# Mutating a minibinder against a bacterial ABM domain-containing protein

The target was a bacterial ABM domain-containing protein.

Target sequence: MAVFAIFTYEVKPGRLNDFMAKLGEAASPKFNSEIMPQSVRLFRNTVPGPDTDSLILVIEYADMAAYGARTAFENQNSEWKQLFSSQPDSPEILRSVQLLTEFTP

Starting binder sequence: SIYSPAKRKSIRYMRVGYQFELRHARARAAADGGPSPRQARQIRSLRAILRVLDRIIDVFENDDDDDEIARLLAELQRLEA

None of these binders was made or assayed; the structures and binding effects are all predictions.

## Step 1: p.His24Tyr

His24, on the binder's first helix, rested against target Val97. After p.His24Tyr, predicted affinity was essentially unchanged, and the parent sequence stayed as it was. Tyrosine met the same valine, suggesting that either ring could cover this patch of strand.

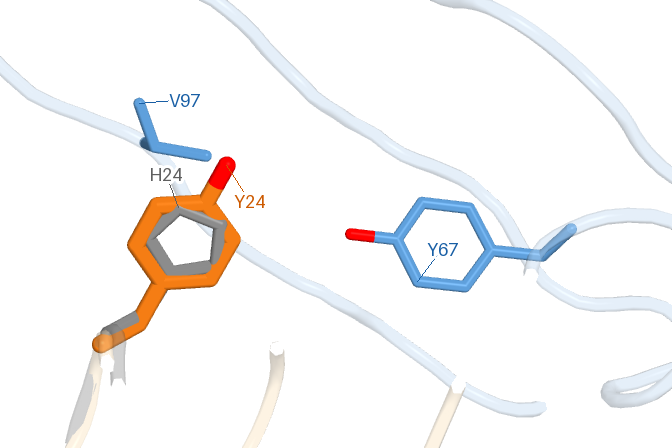
Binder p.His24Tyr, with the old side chain gray, the new one orange, and target Tyr67 and Val97 blue. The close-ups each come from a single predicted structure, whose polar contacts are dashed; the text counts only contacts that most of the models share.

## Step 2: p.Tyr18Ala

This mutation removed a first-helix ring that lay against target Met64. Computed affinity turned out far lower, so Tyr18 stayed. The variant could not be placed reliably on the target, but a methyl group was probably too small to replace an aromatic face against methionine.

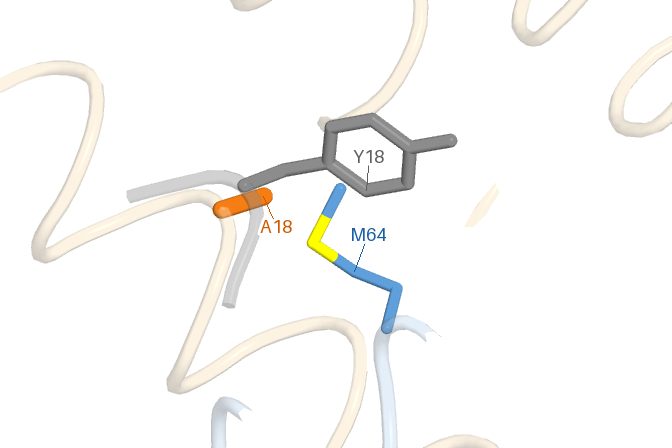
Binder p.Tyr18Ala beside target Met64.

## Step 3: p.Tyr13Ala and p.Tyr18Ile

Binder Tyr13 covered Ala65, Gly68 and Ala69 on a target helix, while binder Tyr18 touched target Met64. In silico, the double mutant's affinity fell far below that of the parent sequence. No dependable binding geometry emerged. Lost aromatic packing was a plausible cause, though the two mutations' effects could not be separated.

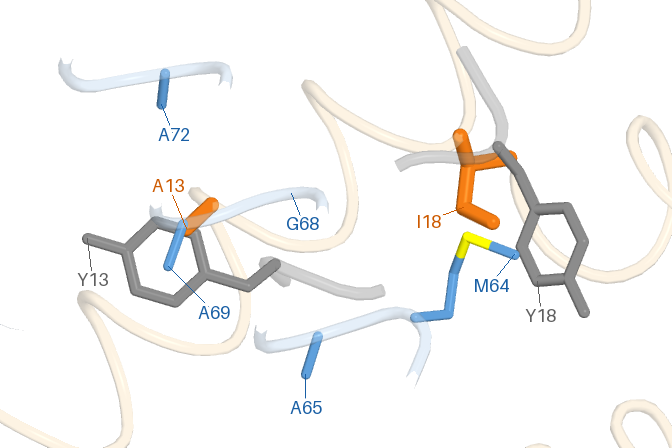
Binder p.Tyr13Ala and p.Tyr18Ile with target Met64, Ala65, Gly68, Ala69 and Ala72.

## Step 4: p.Tyr13Val

Here only the binder ring over target Ala65, Gly68 and Ala69 was replaced. The mutation greatly weakened predicted binding and was dropped. The variant's placement was uncertain, but such small target residues leave a shallow surface that a broad ring probably covers better than a short, branched valine.

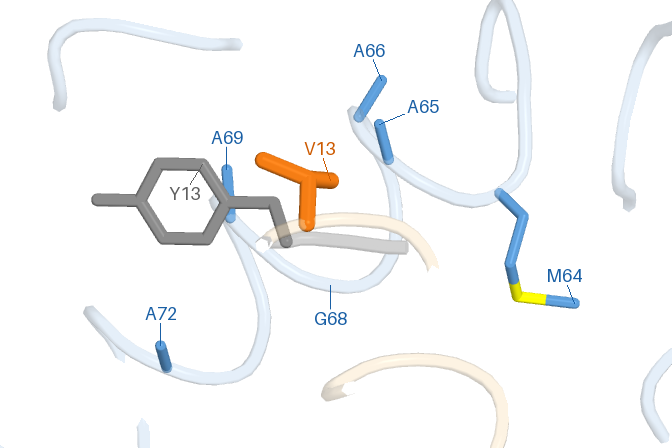
Binder p.Tyr13Val, overlaid on the parent's pose, near target Ala65, Gly68 and Ala69.

## Step 5: p.Glu21Tyr and p.Asp63Val

Binder Glu21, on the first helix, leaned against target Leu99; binder Asp63, on the second, had no lasting target contact. The pair was predicted to come out ahead and became the parent sequence. Tyr21 still met Leu99, and Val63 made no steady contact. A ring may have suited leucine better than a carboxylate did, but neither mutation was tried alone.

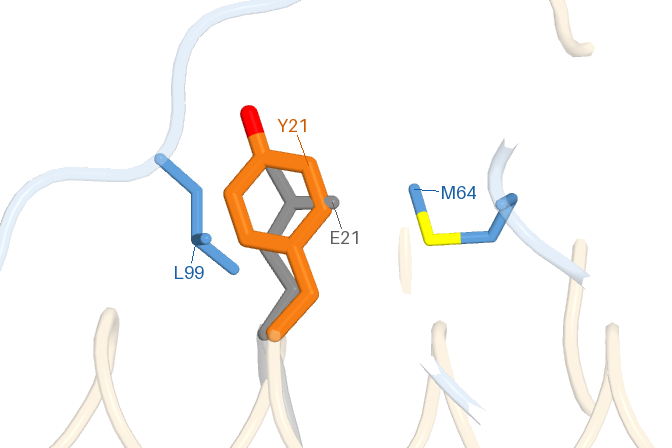
Binder p.Glu21Tyr with target Met64 and Leu99.

## Step 6: p.Ser10Phe

Ser10, on the binder's first helix, only grazed target Ala65. Modelled affinity after p.Ser10Phe was reduced, so serine stayed. Phenylalanine lay against target Asp63 and Ala65, and crowding that acidic side chain with a bulky, nonpolar ring may have cost more than the added contact returned.

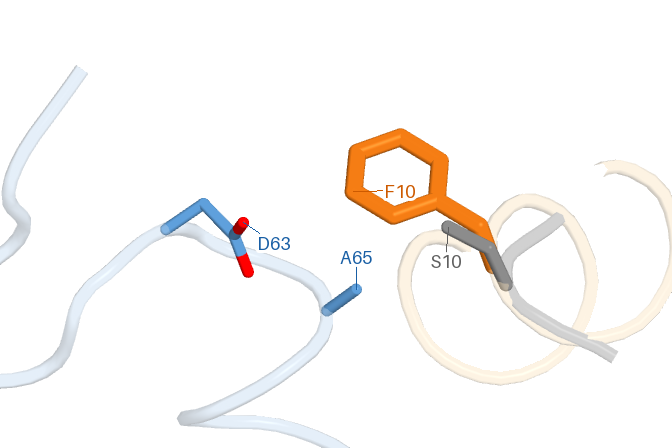
Binder p.Ser10Phe beside target Asp63 and Ala65.

## Step 7: p.Tyr21Val

Valine replaced binder Tyr21, which sat against target Leu99. Predicted affinity turned out about the same, and tyrosine was retained. Val21 touched both Met64 and Leu99 of the target, so a smaller hydrophobic side chain apparently sufficed in this background.

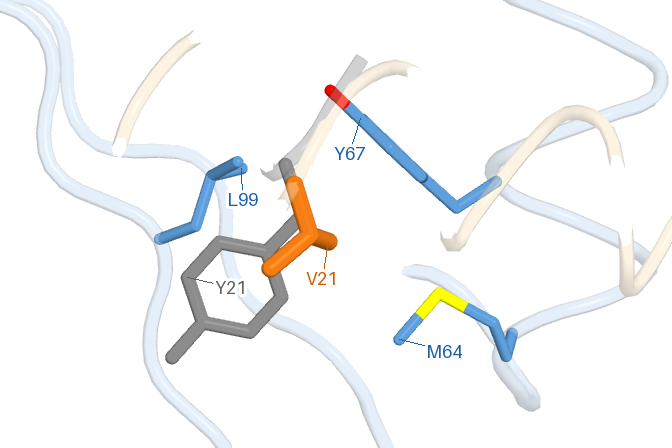
Binder p.Tyr21Val with target Met64, Tyr67 and Leu99.

## Step 8: p.Arg38Ala and p.Ile69Ala

Neither Arg38, on the binder's second helix, nor Ile69, on its third, consistently touched the target. In silico, the double mutant's affinity improved over the parent sequence, and both alanines were carried forward. They made no steady target contact either, leaving the gain unexplained by the interface.

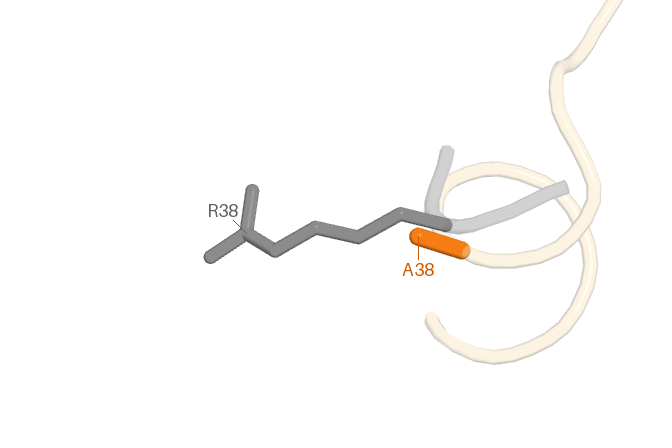
Binder p.Arg38Ala, with no target residue near enough to show.

## Step 9: p.Phe20Gln

Phe20, on the binder's first helix, contacted Tyr67, Thr71 and Asn75 along the target helix. Changing it to glutamine strengthened predicted binding, giving a new parent sequence.

Gln20 kept Tyr67 and Thr71 but let go of Asn75. Meanwhile, binder Val16 gained target Thr71, and binder Tyr21 lost a contact with target Met64. A flexible amide may have suited the two hydroxyl-bearing neighbours better than a phenyl ring, although no hydrogen bond appeared.

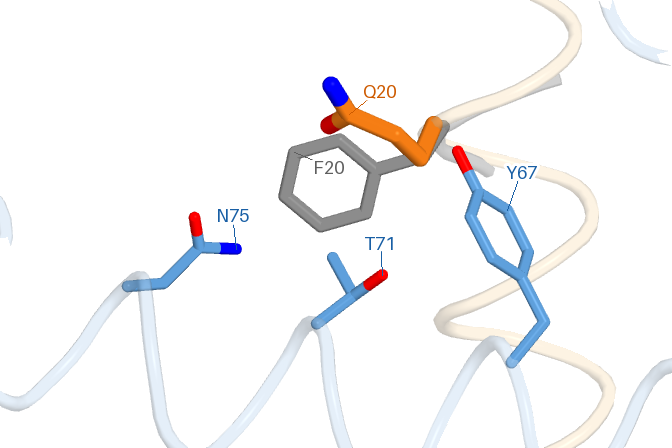
Binder p.Phe20Gln with target Tyr67, Thr71 and Asn75.

## Step 10: p.Gly17Ser and p.Gln20Ser

On the binder's first helix, Gly17 brushed target Met64, Tyr67 and Gly68, and Gln20 met target Tyr67 and Thr71. With both changed to serine, the variant was predicted to fall far behind the parent sequence.

Ser17 hydrogen-bonded to the backbone of Met64 and Gly68 and pressed against Met64 and Tyr67, while Ser20 scarcely reached its partners. Binder Tyr21 gained target Gln98, and binder Lys9 lost its salt bridge to target Glu34. Crowding where the helices approached closely, lost packing at position 20, or both may have outweighed the new hydrogen bonds.

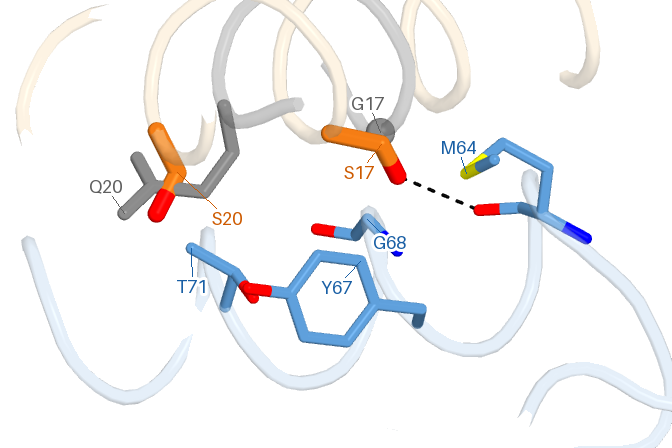
Binder p.Gly17Ser and p.Gln20Ser with target Met64, Tyr67, Gly68 and Thr71.

## Step 11: p.Lys9Arg

Lys9, early in the binder's first helix, formed a salt bridge with target Glu34. After p.Lys9Arg, computed affinity was about unchanged, and lysine stayed. Arginine kept the charge but held no steady target contact, which suggested that the bridge contributed little.

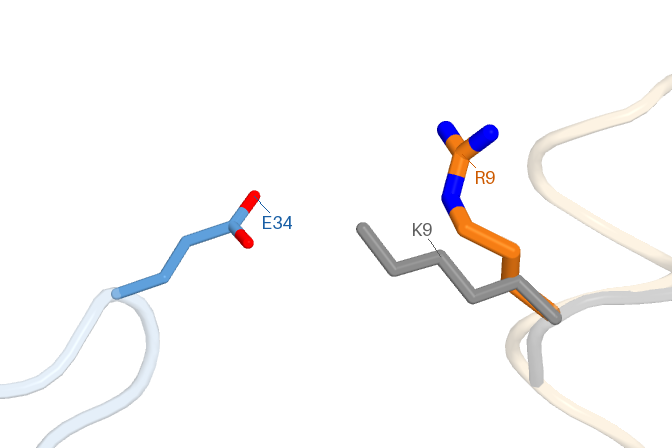
Binder p.Lys9Arg near target Glu34.

## Step 12: p.Lys9Tyr and p.Tyr13Met

Binder Lys9 paired with target Glu34, and binder Tyr13 now spanned target Ala65, Gly68, Ala69 and Ala72. Following the two mutations, predicted affinity turned out much lower, and neither was kept. There was no trustworthy complex to inspect. Step 4 made the missing ring at 13 the likelier cause, though Tyr9 could also have contributed.

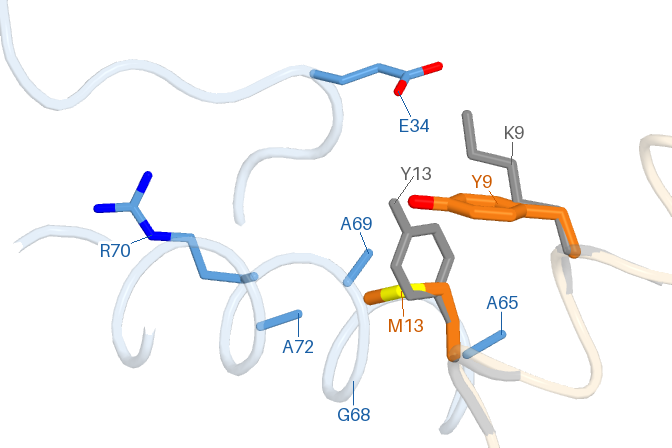
Binder p.Lys9Tyr and p.Tyr13Met, overlaid on the parent's pose, near target Glu34, Ala65, Gly68, Ala69 and Ala72.

## Step 13: p.Arg23Lys

Arg23 sat on the binder's first helix without a regular target partner. In silico, the lysine variant's affinity was on par with the parent sequence, which was retained. Lysine found no partner either, as seemed natural for a conservative swap outside the contact surface.

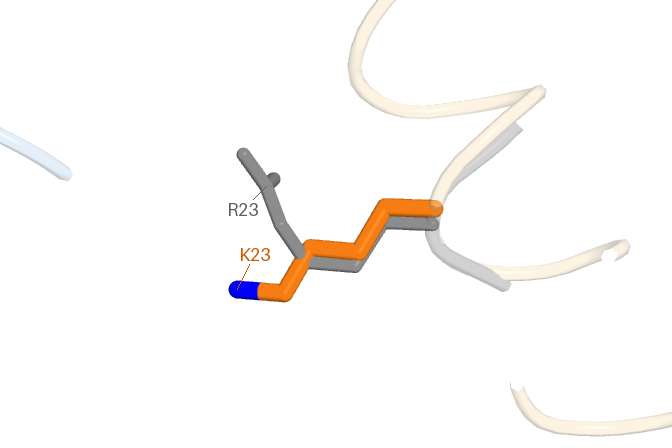
Binder p.Arg23Lys, with no target residue close enough to draw.

## Step 14: p.Met14Leu

Met14, on the binder's first helix, rested on target Ala65 at this stage. Leucine left predicted binding much as it was and was not adopted. Leu14 touched target Met64 instead, as did binder Tyr21, apparently an even trade of nonpolar contacts.

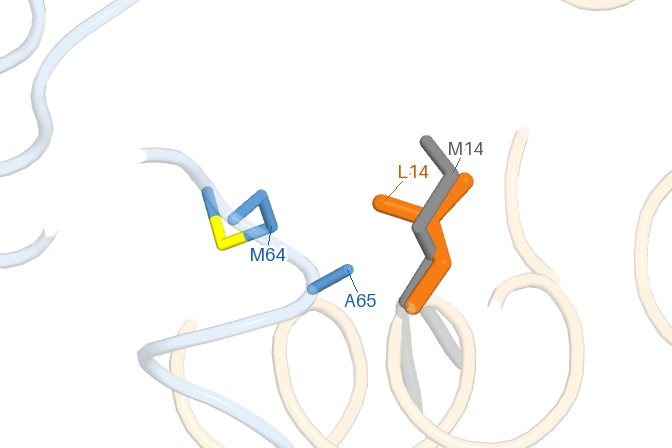
Binder p.Met14Leu beside target Met64 and Ala65.

## Step 15: p.Ser10Tyr and p.Tyr13Thr

Binder Ser10 skimmed target Ala65, while binder Tyr13 lay across target Ala65, Gly68, Ala69 and Ala72. The double mutant was predicted to trail the parent sequence by a wide margin.

Tyr10 touched target Asp63 and Ala65 and hydrogen-bonded to the aspartate; Thr13 kept the old partners except Ala72. Adding bulk at 10 and removing the ring at 13 had each been unfavorable before, so either or both could have been responsible.

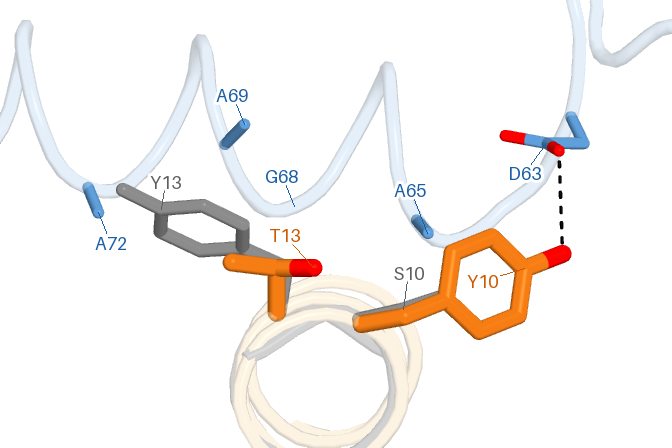
Binder p.Ser10Tyr and p.Tyr13Thr with target Asp63, Ala65, Gly68, Ala69 and Ala72.

## Step 16: p.Met14Asp

This mutation put a short, acidic side chain where binder Met14 touched target Ala65. Predicted affinity improved, and Asp14 entered the parent sequence.

The aspartate sat against target Met64 and hydrogen-bonded to the backbone of Ala65. Backbone NH groups near the start of a helix often lack partners, so the carboxylate plausibly capped the target helix, which neither methionine nor leucine could do. Elsewhere, binder Tyr21 gained a hydrogen bond to the backbone of target Leu99, binder Arg28 met target Ser96, and binder Lys9 lost its bridge to target Glu34.

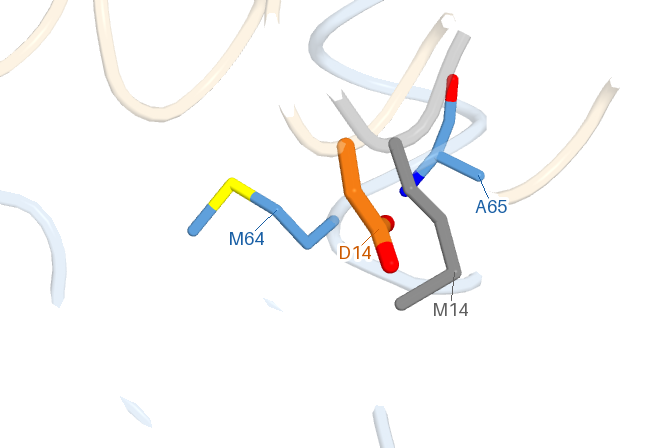
Binder p.Met14Asp beside target Met64 and Ala65.

## Step 17: p.Tyr21Met

Binder Tyr21 now lay against target Gln98 and Leu99 and hydrogen-bonded to the latter's backbone. Following p.Tyr21Met, computed affinity turned out lower, so tyrosine stayed.

Met21 touched target Met64 and Leu99 without that bond. Binder Lys9 regained its bridge to target Glu34, binder His24 reached Leu99, and binder Arg28 left target Ser96. The missing hydrogen bond may explain the decline, since valine had been tolerated when the parent had no such bond to lose.

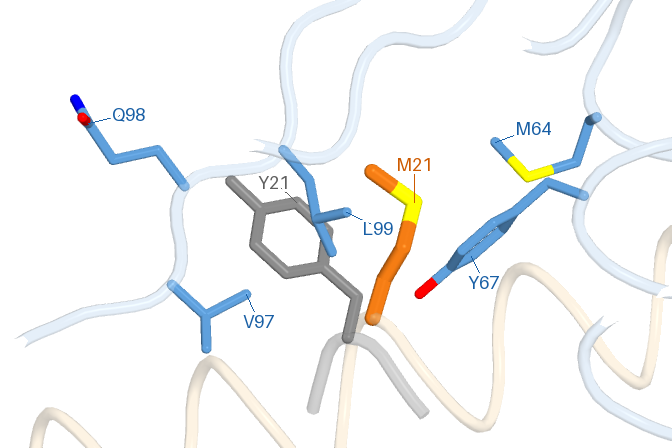
Binder p.Tyr21Met with target Met64, Gln98 and Leu99.

## The final design and what the predictions favor

The best design came from step 16 and was predicted to bind far better than the start. It carried p.Met14Asp, p.Phe20Gln, p.Glu21Tyr, p.Arg38Ala, p.Asp63Val and p.Ile69Ala.

Final binder sequence: SIYSPAKRKSIRYDRVGYQQYLRHARARAAADGGPSPAQARQIRSLRAILRVLDRIIDVFENVDDDDEAARLLAELQRLEA

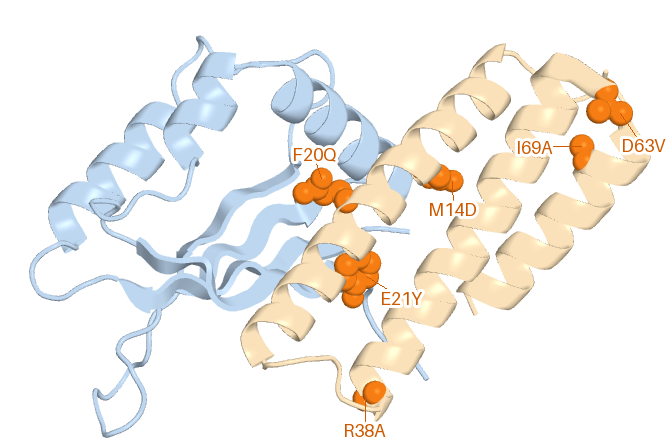
The final complex, with the target pale blue, the binder pale orange and the side chains that differ from the start as orange spheres.

The binder's first helix carried the modelled interface. Against the target helix, the predictions favor tyrosine at binder position 13, over target Ala65, Gly68 and Ala69, and at 18, against target Met64. They also favor a short hydrogen-bond acceptor, aspartate, at 14, and a polar side chain with glutamine's reach at 20. Binder Val16 supplied nonpolar packing on target Gly68, Thr71 and Ala72 but was never varied.

Against the target strand, they favor tyrosine at binder position 21, which could both pack and bond to the backbone once Asp14 was present. Either histidine or tyrosine served at 24, over target Val97. Binder Arg28 touched target Ser96, though its importance went untested.

The predictions argue against shrinking binder Tyr13 or Tyr18, placing a large ring at 10, or combining a side chain at 17 with a shortened one at 20. The salt bridge to target Glu34 appeared dispensable, and extra contacts alone did not guarantee stronger predicted binding.